A tryptophan on a helix of the target, an ATPase from Actinomycetes, was the landmark of this site. Phenylalanine, tyrosine and leucine side chains formed a hydrophobic patch with it, and arginines lay nearby. Every structure and outcome below was computed, not measured in an assay.

Target sequence: MQSYDVVAVSAAPPAAVWTLLLDPQSWPEWSRIDALEPGRSQGLAAGRRDGVGATRAFRTGKVVSKERITALDPLRRFGYEGVENPRMSDYRAAVELRETPGGGTRIRWHGTYLARRGSRLFLPWYLRRFMRSMANGLAEYAATPDVLRGPLERPR

Starting minibinder, 89 residues: GLTPKEIEIKKYFKKLAETLKKAFERSGNENIKSMKELFEAVKDITPEELRVVLKFAKMFKENAKDEETKKLLEEAMELLKELIAVVAR

Predicted structure:
């Protein structure tokens, strides 16, 4: 069993960060993910505020990873699991948010997985690097002026 | 368009990928294959991150059982050192 556990701090309030997590179309805008694949996704919300059961297919390079939302505690915890990934199995993860004293957000992104045979040495380093970039990208993007104005002012 | 620097980086990535593929084919070491595939997916890799990849290549070389695999991994290490220099400029 391998794991990662990364932390980033955003100047943005938890509501701004939360809105981005629920919006799968935003993920390529703040992360190293290249694209959402709607044709391979299931149960996505029309209003870009996905709920439990939404299954998102994200492509990075030639690899598509499918992930299903398993638990939502509004503004506090975004839980999900891997459905399909060529390099790992039994993937379970969560993004936990806590408001900081200054009104920002502490983002903790952590997960556990079984690396497939042949990936056990390099994948743990790669995935910690990838997930650190994910957490930092989310923190930085959430704090941009367009996002801070709130969902009512962003394009669909 | 790609800048001259970006073109040079891509040439090193291609040469490195070819060398690692040969090392995998000779050794059967799936960790070399996995490193090659994951490395090819990385965008905006830093010199510090490339130094970690270099450490893995050295470890694979030190654990290799045949001289041809060792020579291929030495070549990969030299390509990585040159790539680090290009990225750092």
């Amino acid at each position: 069993m391998q794991s990662y556990d990364v932390v980033a701090v955003s100047a943005a309030p938890p509501a701004a960060v939360w809105t981005l997590l629920l919006d799968p179309q935003s993920w390529p805008e703040w992360s190293r993910i290249d694209a959402l694949e709607p044709g391979r996704s299931q149960g996505l919300a029309a209003g870009r505020r996905d709920g439990v059961g939404a299954t998102r297919a994200f492509r990075t390079g030639k690899v598509v990873s499918k992930e299903r939302i398993t638990a939502l505690d509004p503004l506090r915890r975004f839980g999900y699991e891997g459905v399909e990934n060529p390099r790992m199995s039994d993937y379970r993860a969560a993004v936990e948010l806590r408001e900081t004293p200054g009104g920002g957000t502490r983002i903790r992104w952590h997960g556990t997985y079984l690396a497939r045979r042949g990936s056990r040495l390099f994948l743990p380093w790669y995935l910690r690097r990838f997930m650190r970039s994910m957490a930092n990208g989310l923190a930085e993007y959430a704090a941009t002026p367009d996002v801070l104005r709130g969902p009512l002012e962003r394009p669909r | 368009g790609l800048t001259p620097k970006e073109i040079e980086i891509k040439k090193y990535f291609k040469k490195l990928a070819e060398t690692l593929k040969k090392a995998f084919e000779r050794s059967g070491n799936e960790n070399i294959k996995s490193m090659k595939e994951l490395f090819e997916a990385v965008k905006d890799i830093t010199p510090e991150e490339l130094r970690v990849v270099l450490k893995f290549a050295k470890m694979f070389k030190e654990n290799a059982k045949d001289e041809e695999t060792k020579k291929l991994l030495e070549e990969a290490m030299e390509l990585l050192k040159e790539l680090i220099a290009v990225v750092a400029r």

In the starting model, binder helices 2 and 3 covered the target's L121, F122, W125 and Y126. The binder's E37, K43 and E49 formed salt bridges with the target's R87, D34 and R129, respectively. Each mutation was made in the binder, on the best design so far, and judged against that design.

## Variant 1: E49Q

Honestly, the E49Q mutant looked like a step backward in the prediction. On helix 3, E49 had rested against the target's W125 and formed a salt bridge with its R129. The variant could not be placed reliably, but glutamine is a similar size and neutral, so the lost charge was the likely cause.

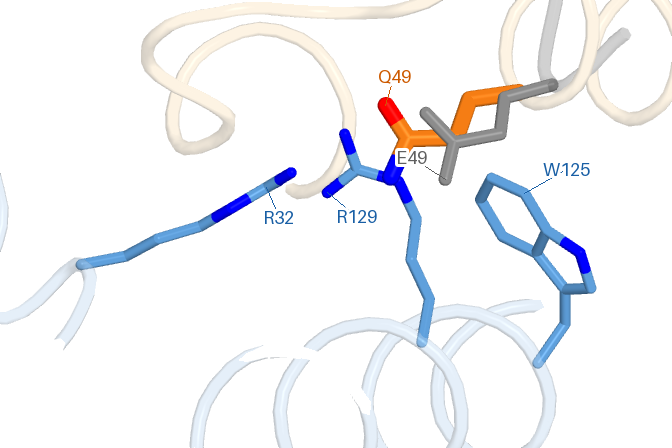
E49Q overlaid on the earlier pose near target R32, W125 and R129, with the old side chain gray, the new one orange and target residues blue. Dashes in these pictures mark polar contacts in a single prediction; only those that persist from model to model count as bonds in the text.

## Variant 2: F60I

F60I was expected to weaken the complex. The ring of F60, on helix 3, had leaned on the target's L121. Isoleucine's position was uncertain, though the shorter side chain may have struggled to reach that leucine.

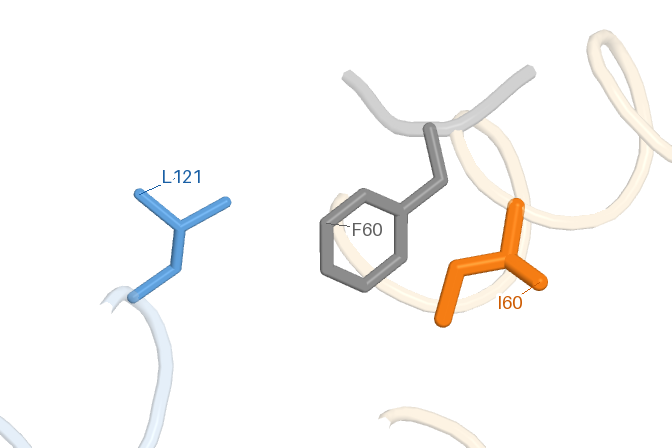
F60I beside target L121.

## Variant 3: N31L

With N31L, the modelled complex seemed more loosely bound. N31, on helix 2, had sat against L121 in a target loop. No dependable pose emerged, but leucine lacks the amide with which asparagine can hydrogen-bond to exposed loop backbone, which may have mattered.

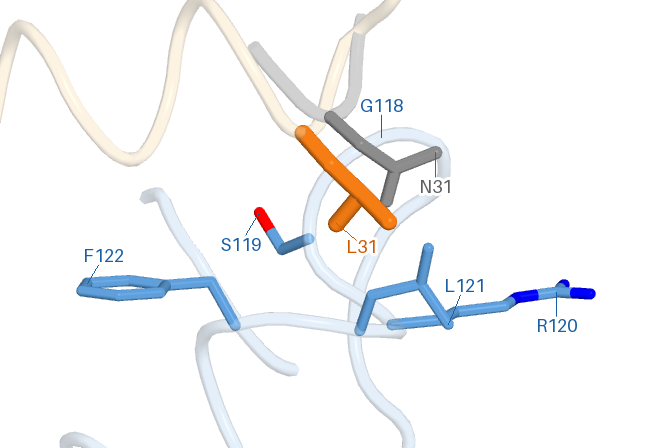
N31L overlaid on the earlier pose, with target residues G118 through F122.

## Variant 4: F56L

The model suggested that F56L left affinity lower than before. F56, on helix 3, had nestled against the target's F122 and W125. The new contacts were unresolved, and my guess is that leucine offered those rings too little surface.

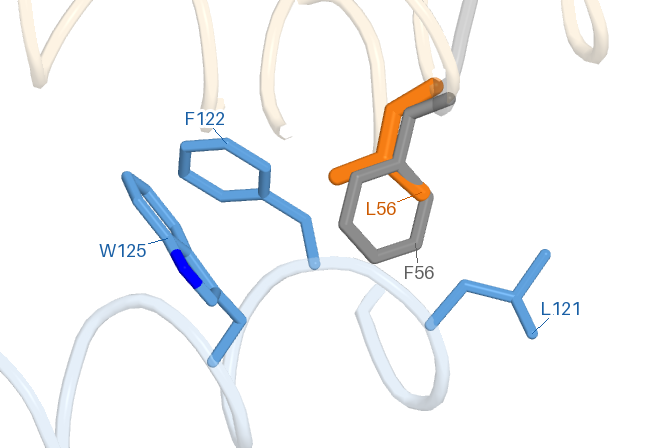
F56L with target L121, F122 and W125.

## Variant 5: I45L

In the computational screen, I45L was predicted to weaken binding. I45, in the loop between binder helices 2 and 3, had only grazed the target's R129, and the variant had no trustworthy pose. The contacts did not explain the cost of so mild a swap.

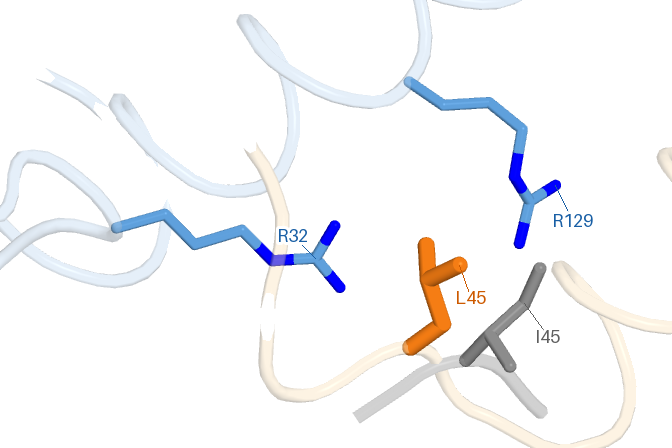
I45L near target R32 and R129.

## Variant 6: E30R

The E30R mutant looked like a setback in the model. E30, on helix 2, had made only marginal contact with the target's G118, and arginine's placement stayed uncertain. Reversing the charge may have been unfavorable near an arginine-rich site.

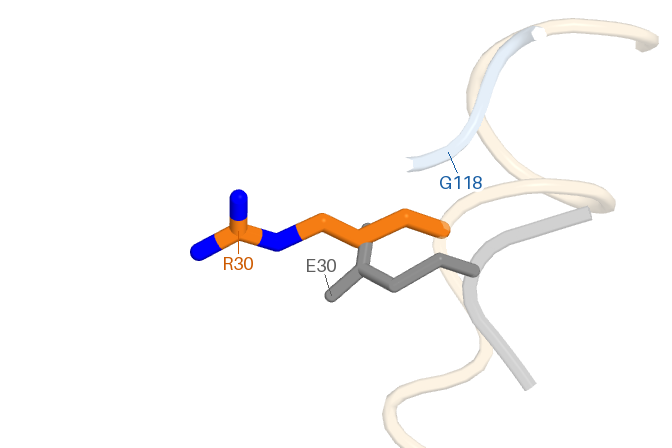
E30R beside target G118.

## Variant 7: I45S

I45S was expected to loosen the complex. The binder loop's I45 had just brushed the target's R129, and serine gave no reliable arrangement to inspect. Since leucine also fared worse, isoleucine's particular shape may have supported the loop.

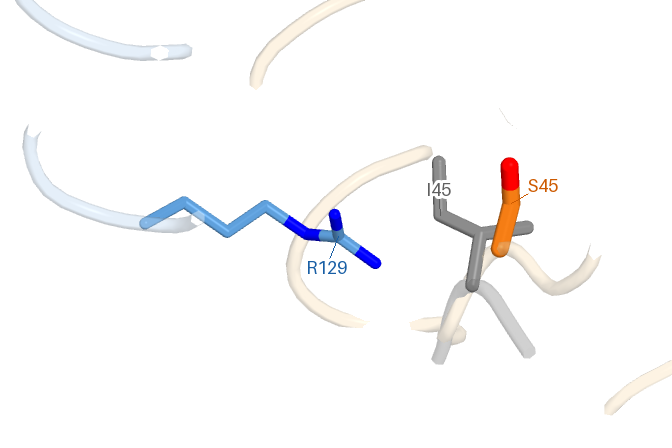
I45S overlaid on the earlier pose near target R129.

## Variant 8: F56Q

With F56Q, the predicted complex seemed less tightly held. A flexible, polar side chain replaced the helix 3 ring that had met the target's F122 and W125. The resulting geometry was uncertain, but lost aromatic packing would account for both this result and F56L.

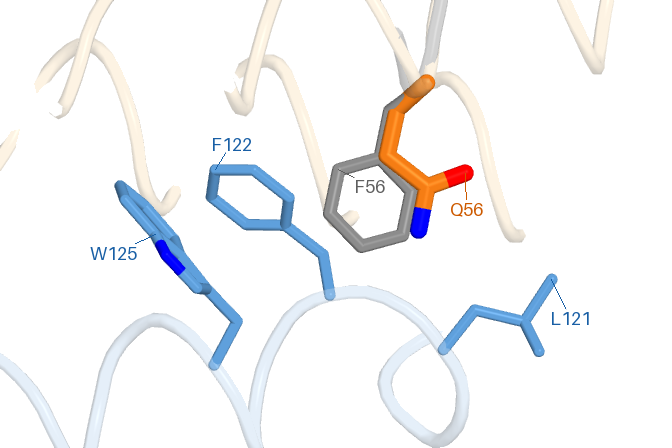
F56Q overlaid on the earlier pose, with target L121, F122 and W125.

## Variant 9: L38I

The model suggested that L38I lowered affinity. On helix 2, L38 had fitted against the target's F122 and Y126, whereas the variant did not settle convincingly. Isoleucine branches closer to the backbone, which could have spoiled the fit or strained the helix.

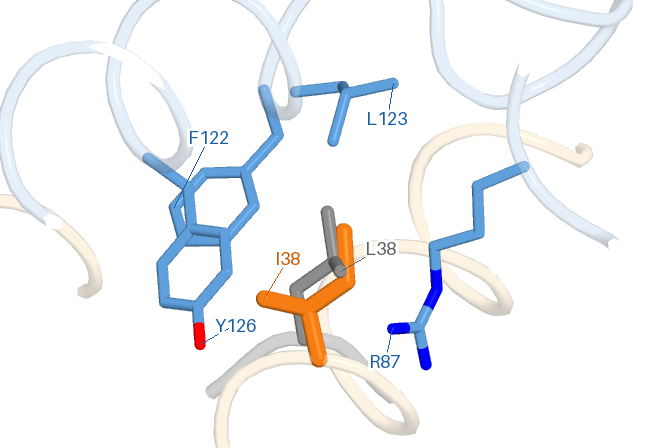
L38I with target R87, F122, L123 and Y126.

## Variant 10: M35I

M35I was predicted to weaken binding. M35, also on helix 2, had lain against the target's F122. Isoleucine's contacts could not be assigned, but it may have been too short and stiff to follow the ring as methionine can.

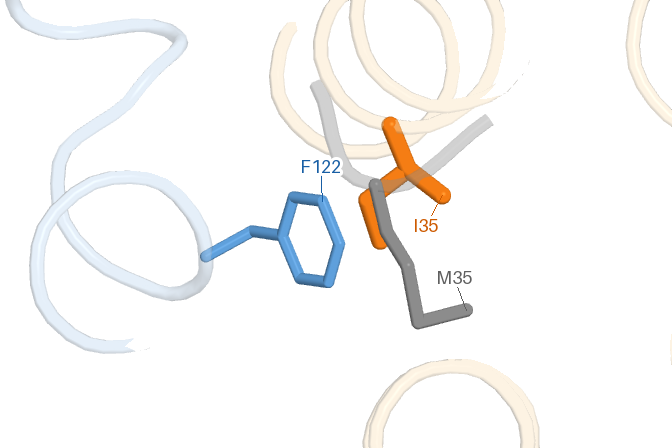
M35I beside target F122.

## Variant 11: N31Y

The N31Y mutant looked like a step down in the calculation. Tyrosine replaced the small helix 2 residue next to the target's L121, and no clear binding mode emerged. Taken with N31L, this suggested that the spot suited a compact, polar side chain.

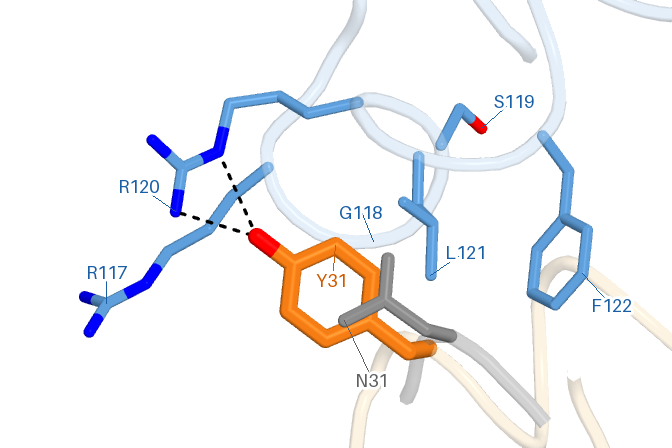
N31Y with target residues R117 through F122.

## Variant 12: D44S

D44S was expected to strengthen the complex greatly. In the binder loop, D44 had scarcely reached the target's R32 and R129, whereas S44 made a backbone hydrogen bond to that R129. Removing an acid near arginines sounds unhelpful, but this one had formed no salt bridge, and serine perhaps let the loop sit better. D44S was carried forward.

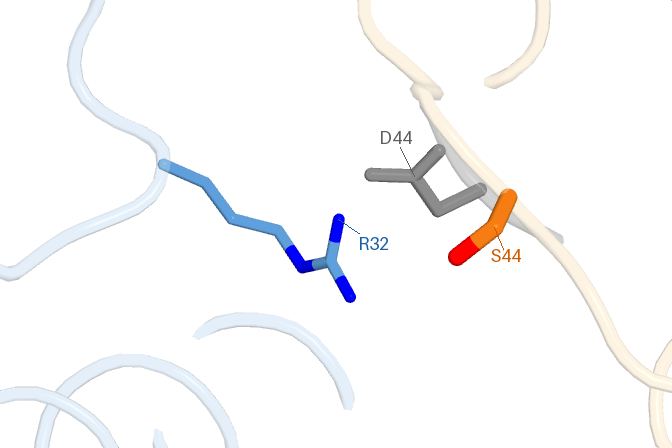
D44S near target R32.

## Variant 13: E49Q on the D44S design

With E49Q added, the modelled complex seemed far more loosely bound. E49 on helix 3 had still contacted the target's W125 and paired with its R129, while the glutamine variant lacked a credible pose. The charge appeared to matter in both backgrounds, and E49 stayed.

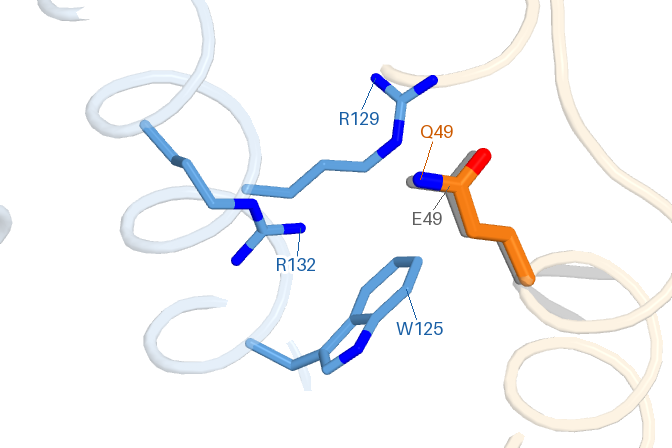
E49Q overlaid on the earlier pose, with target W125, R129 and R132.

## Variant 14: F56V

The model suggested that F56V left affinity much lower than before. In the best design so far, this helix 3 phenylalanine spanned the target's L121, F122 and W125. Valine could not be positioned with confidence and was probably too small to cover that surface, so F56 stayed.

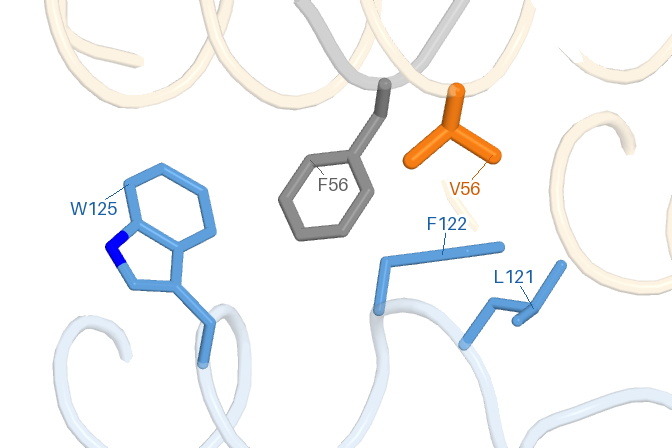
F56V with target L121, F122 and W125.

## Variant 15: V42D

In the computational screen, V42D was predicted to strengthen binding. V42, in the binder loop, had only skimmed the target's R129, but D42 formed salt bridges with the target's R32 and R129. The binder's I45 also came to rest against that R129. An acid seemed better placed to reach the arginines here than at position 44, and V42D was kept alongside D44S.

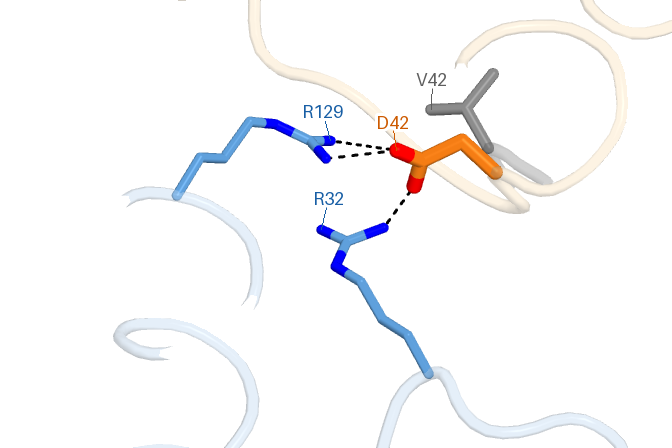
V42D with target R32 and R129.

## Variant 16: S34I

Honestly, the S34I mutant looked like an improvement in the prediction. S34, on helix 2, had originally hydrogen-bonded to the backbone of the target's G118, but in the best design so far it lay against the target's F122. Isoleucine kept that contact and reached the target's L123 and Y126 too.

Elsewhere, binder V53 gained contact with target F122, while binder E37 lost its packing against target R87 but retained a salt bridge to it. Burying more hydrophobic surface probably outweighed that loss, and S34I was kept.

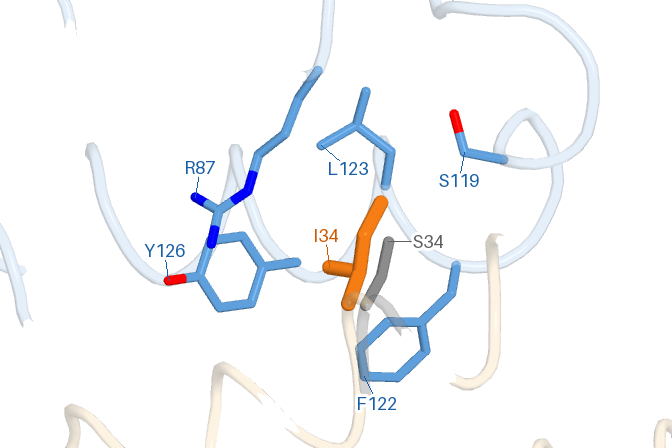
S34I with target R87, S119, F122, L123 and Y126.

## What this target wanted

The best design overall combined D44S, V42D and S34I. It was predicted to bind far better than the start, with a confidently modelled interface.

Final sequence: GLTPKEIEIKKYFKKLAETLKKAFERSGNENIKIMKELFEADKSITPEELRVVLKFAKMFKENAKDEETKKLLEEAMELLKELIAVVAR

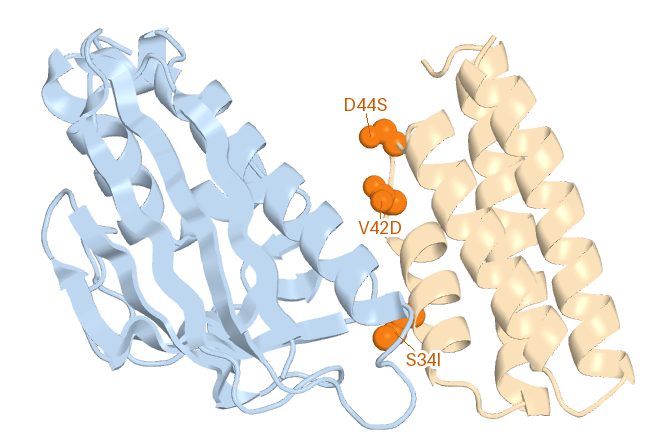
The whole final complex, with the target pale blue, the binder pale orange and the side chains from S34I, V42D and D44S as orange spheres.

The predictions favored broad hydrophobic coverage of the target's L121, F122, L123, W125 and Y126. The binder supplied it through I34, M35 and L38 on helix 2 and V52, V53, F56 and F60 on helix 3. Beside that patch, a small amide was preferred at binder position 31, where asparagine hydrogen-bonded to the backbone of the target's G118, L121 and F122 in the final model.

They also favored acids placed where they could pair with arginines: binder D42 with target R32 and R129, binder E49 with target R129, and binder E37 with target R87. In the binder loop, serine was preferred to aspartate at 44, and isoleucine to leucine or serine at 45.

The binder changes to avoid, by these predictions, were removing the rings at 56 or 60, neutralizing E49, putting arginine at 30 and making position 31 larger or more hydrophobic. Shape appeared to matter as much as hydrophobicity, since isoleucine was favored over serine at 34 but fared worse than methionine at 35 and leucine at 38.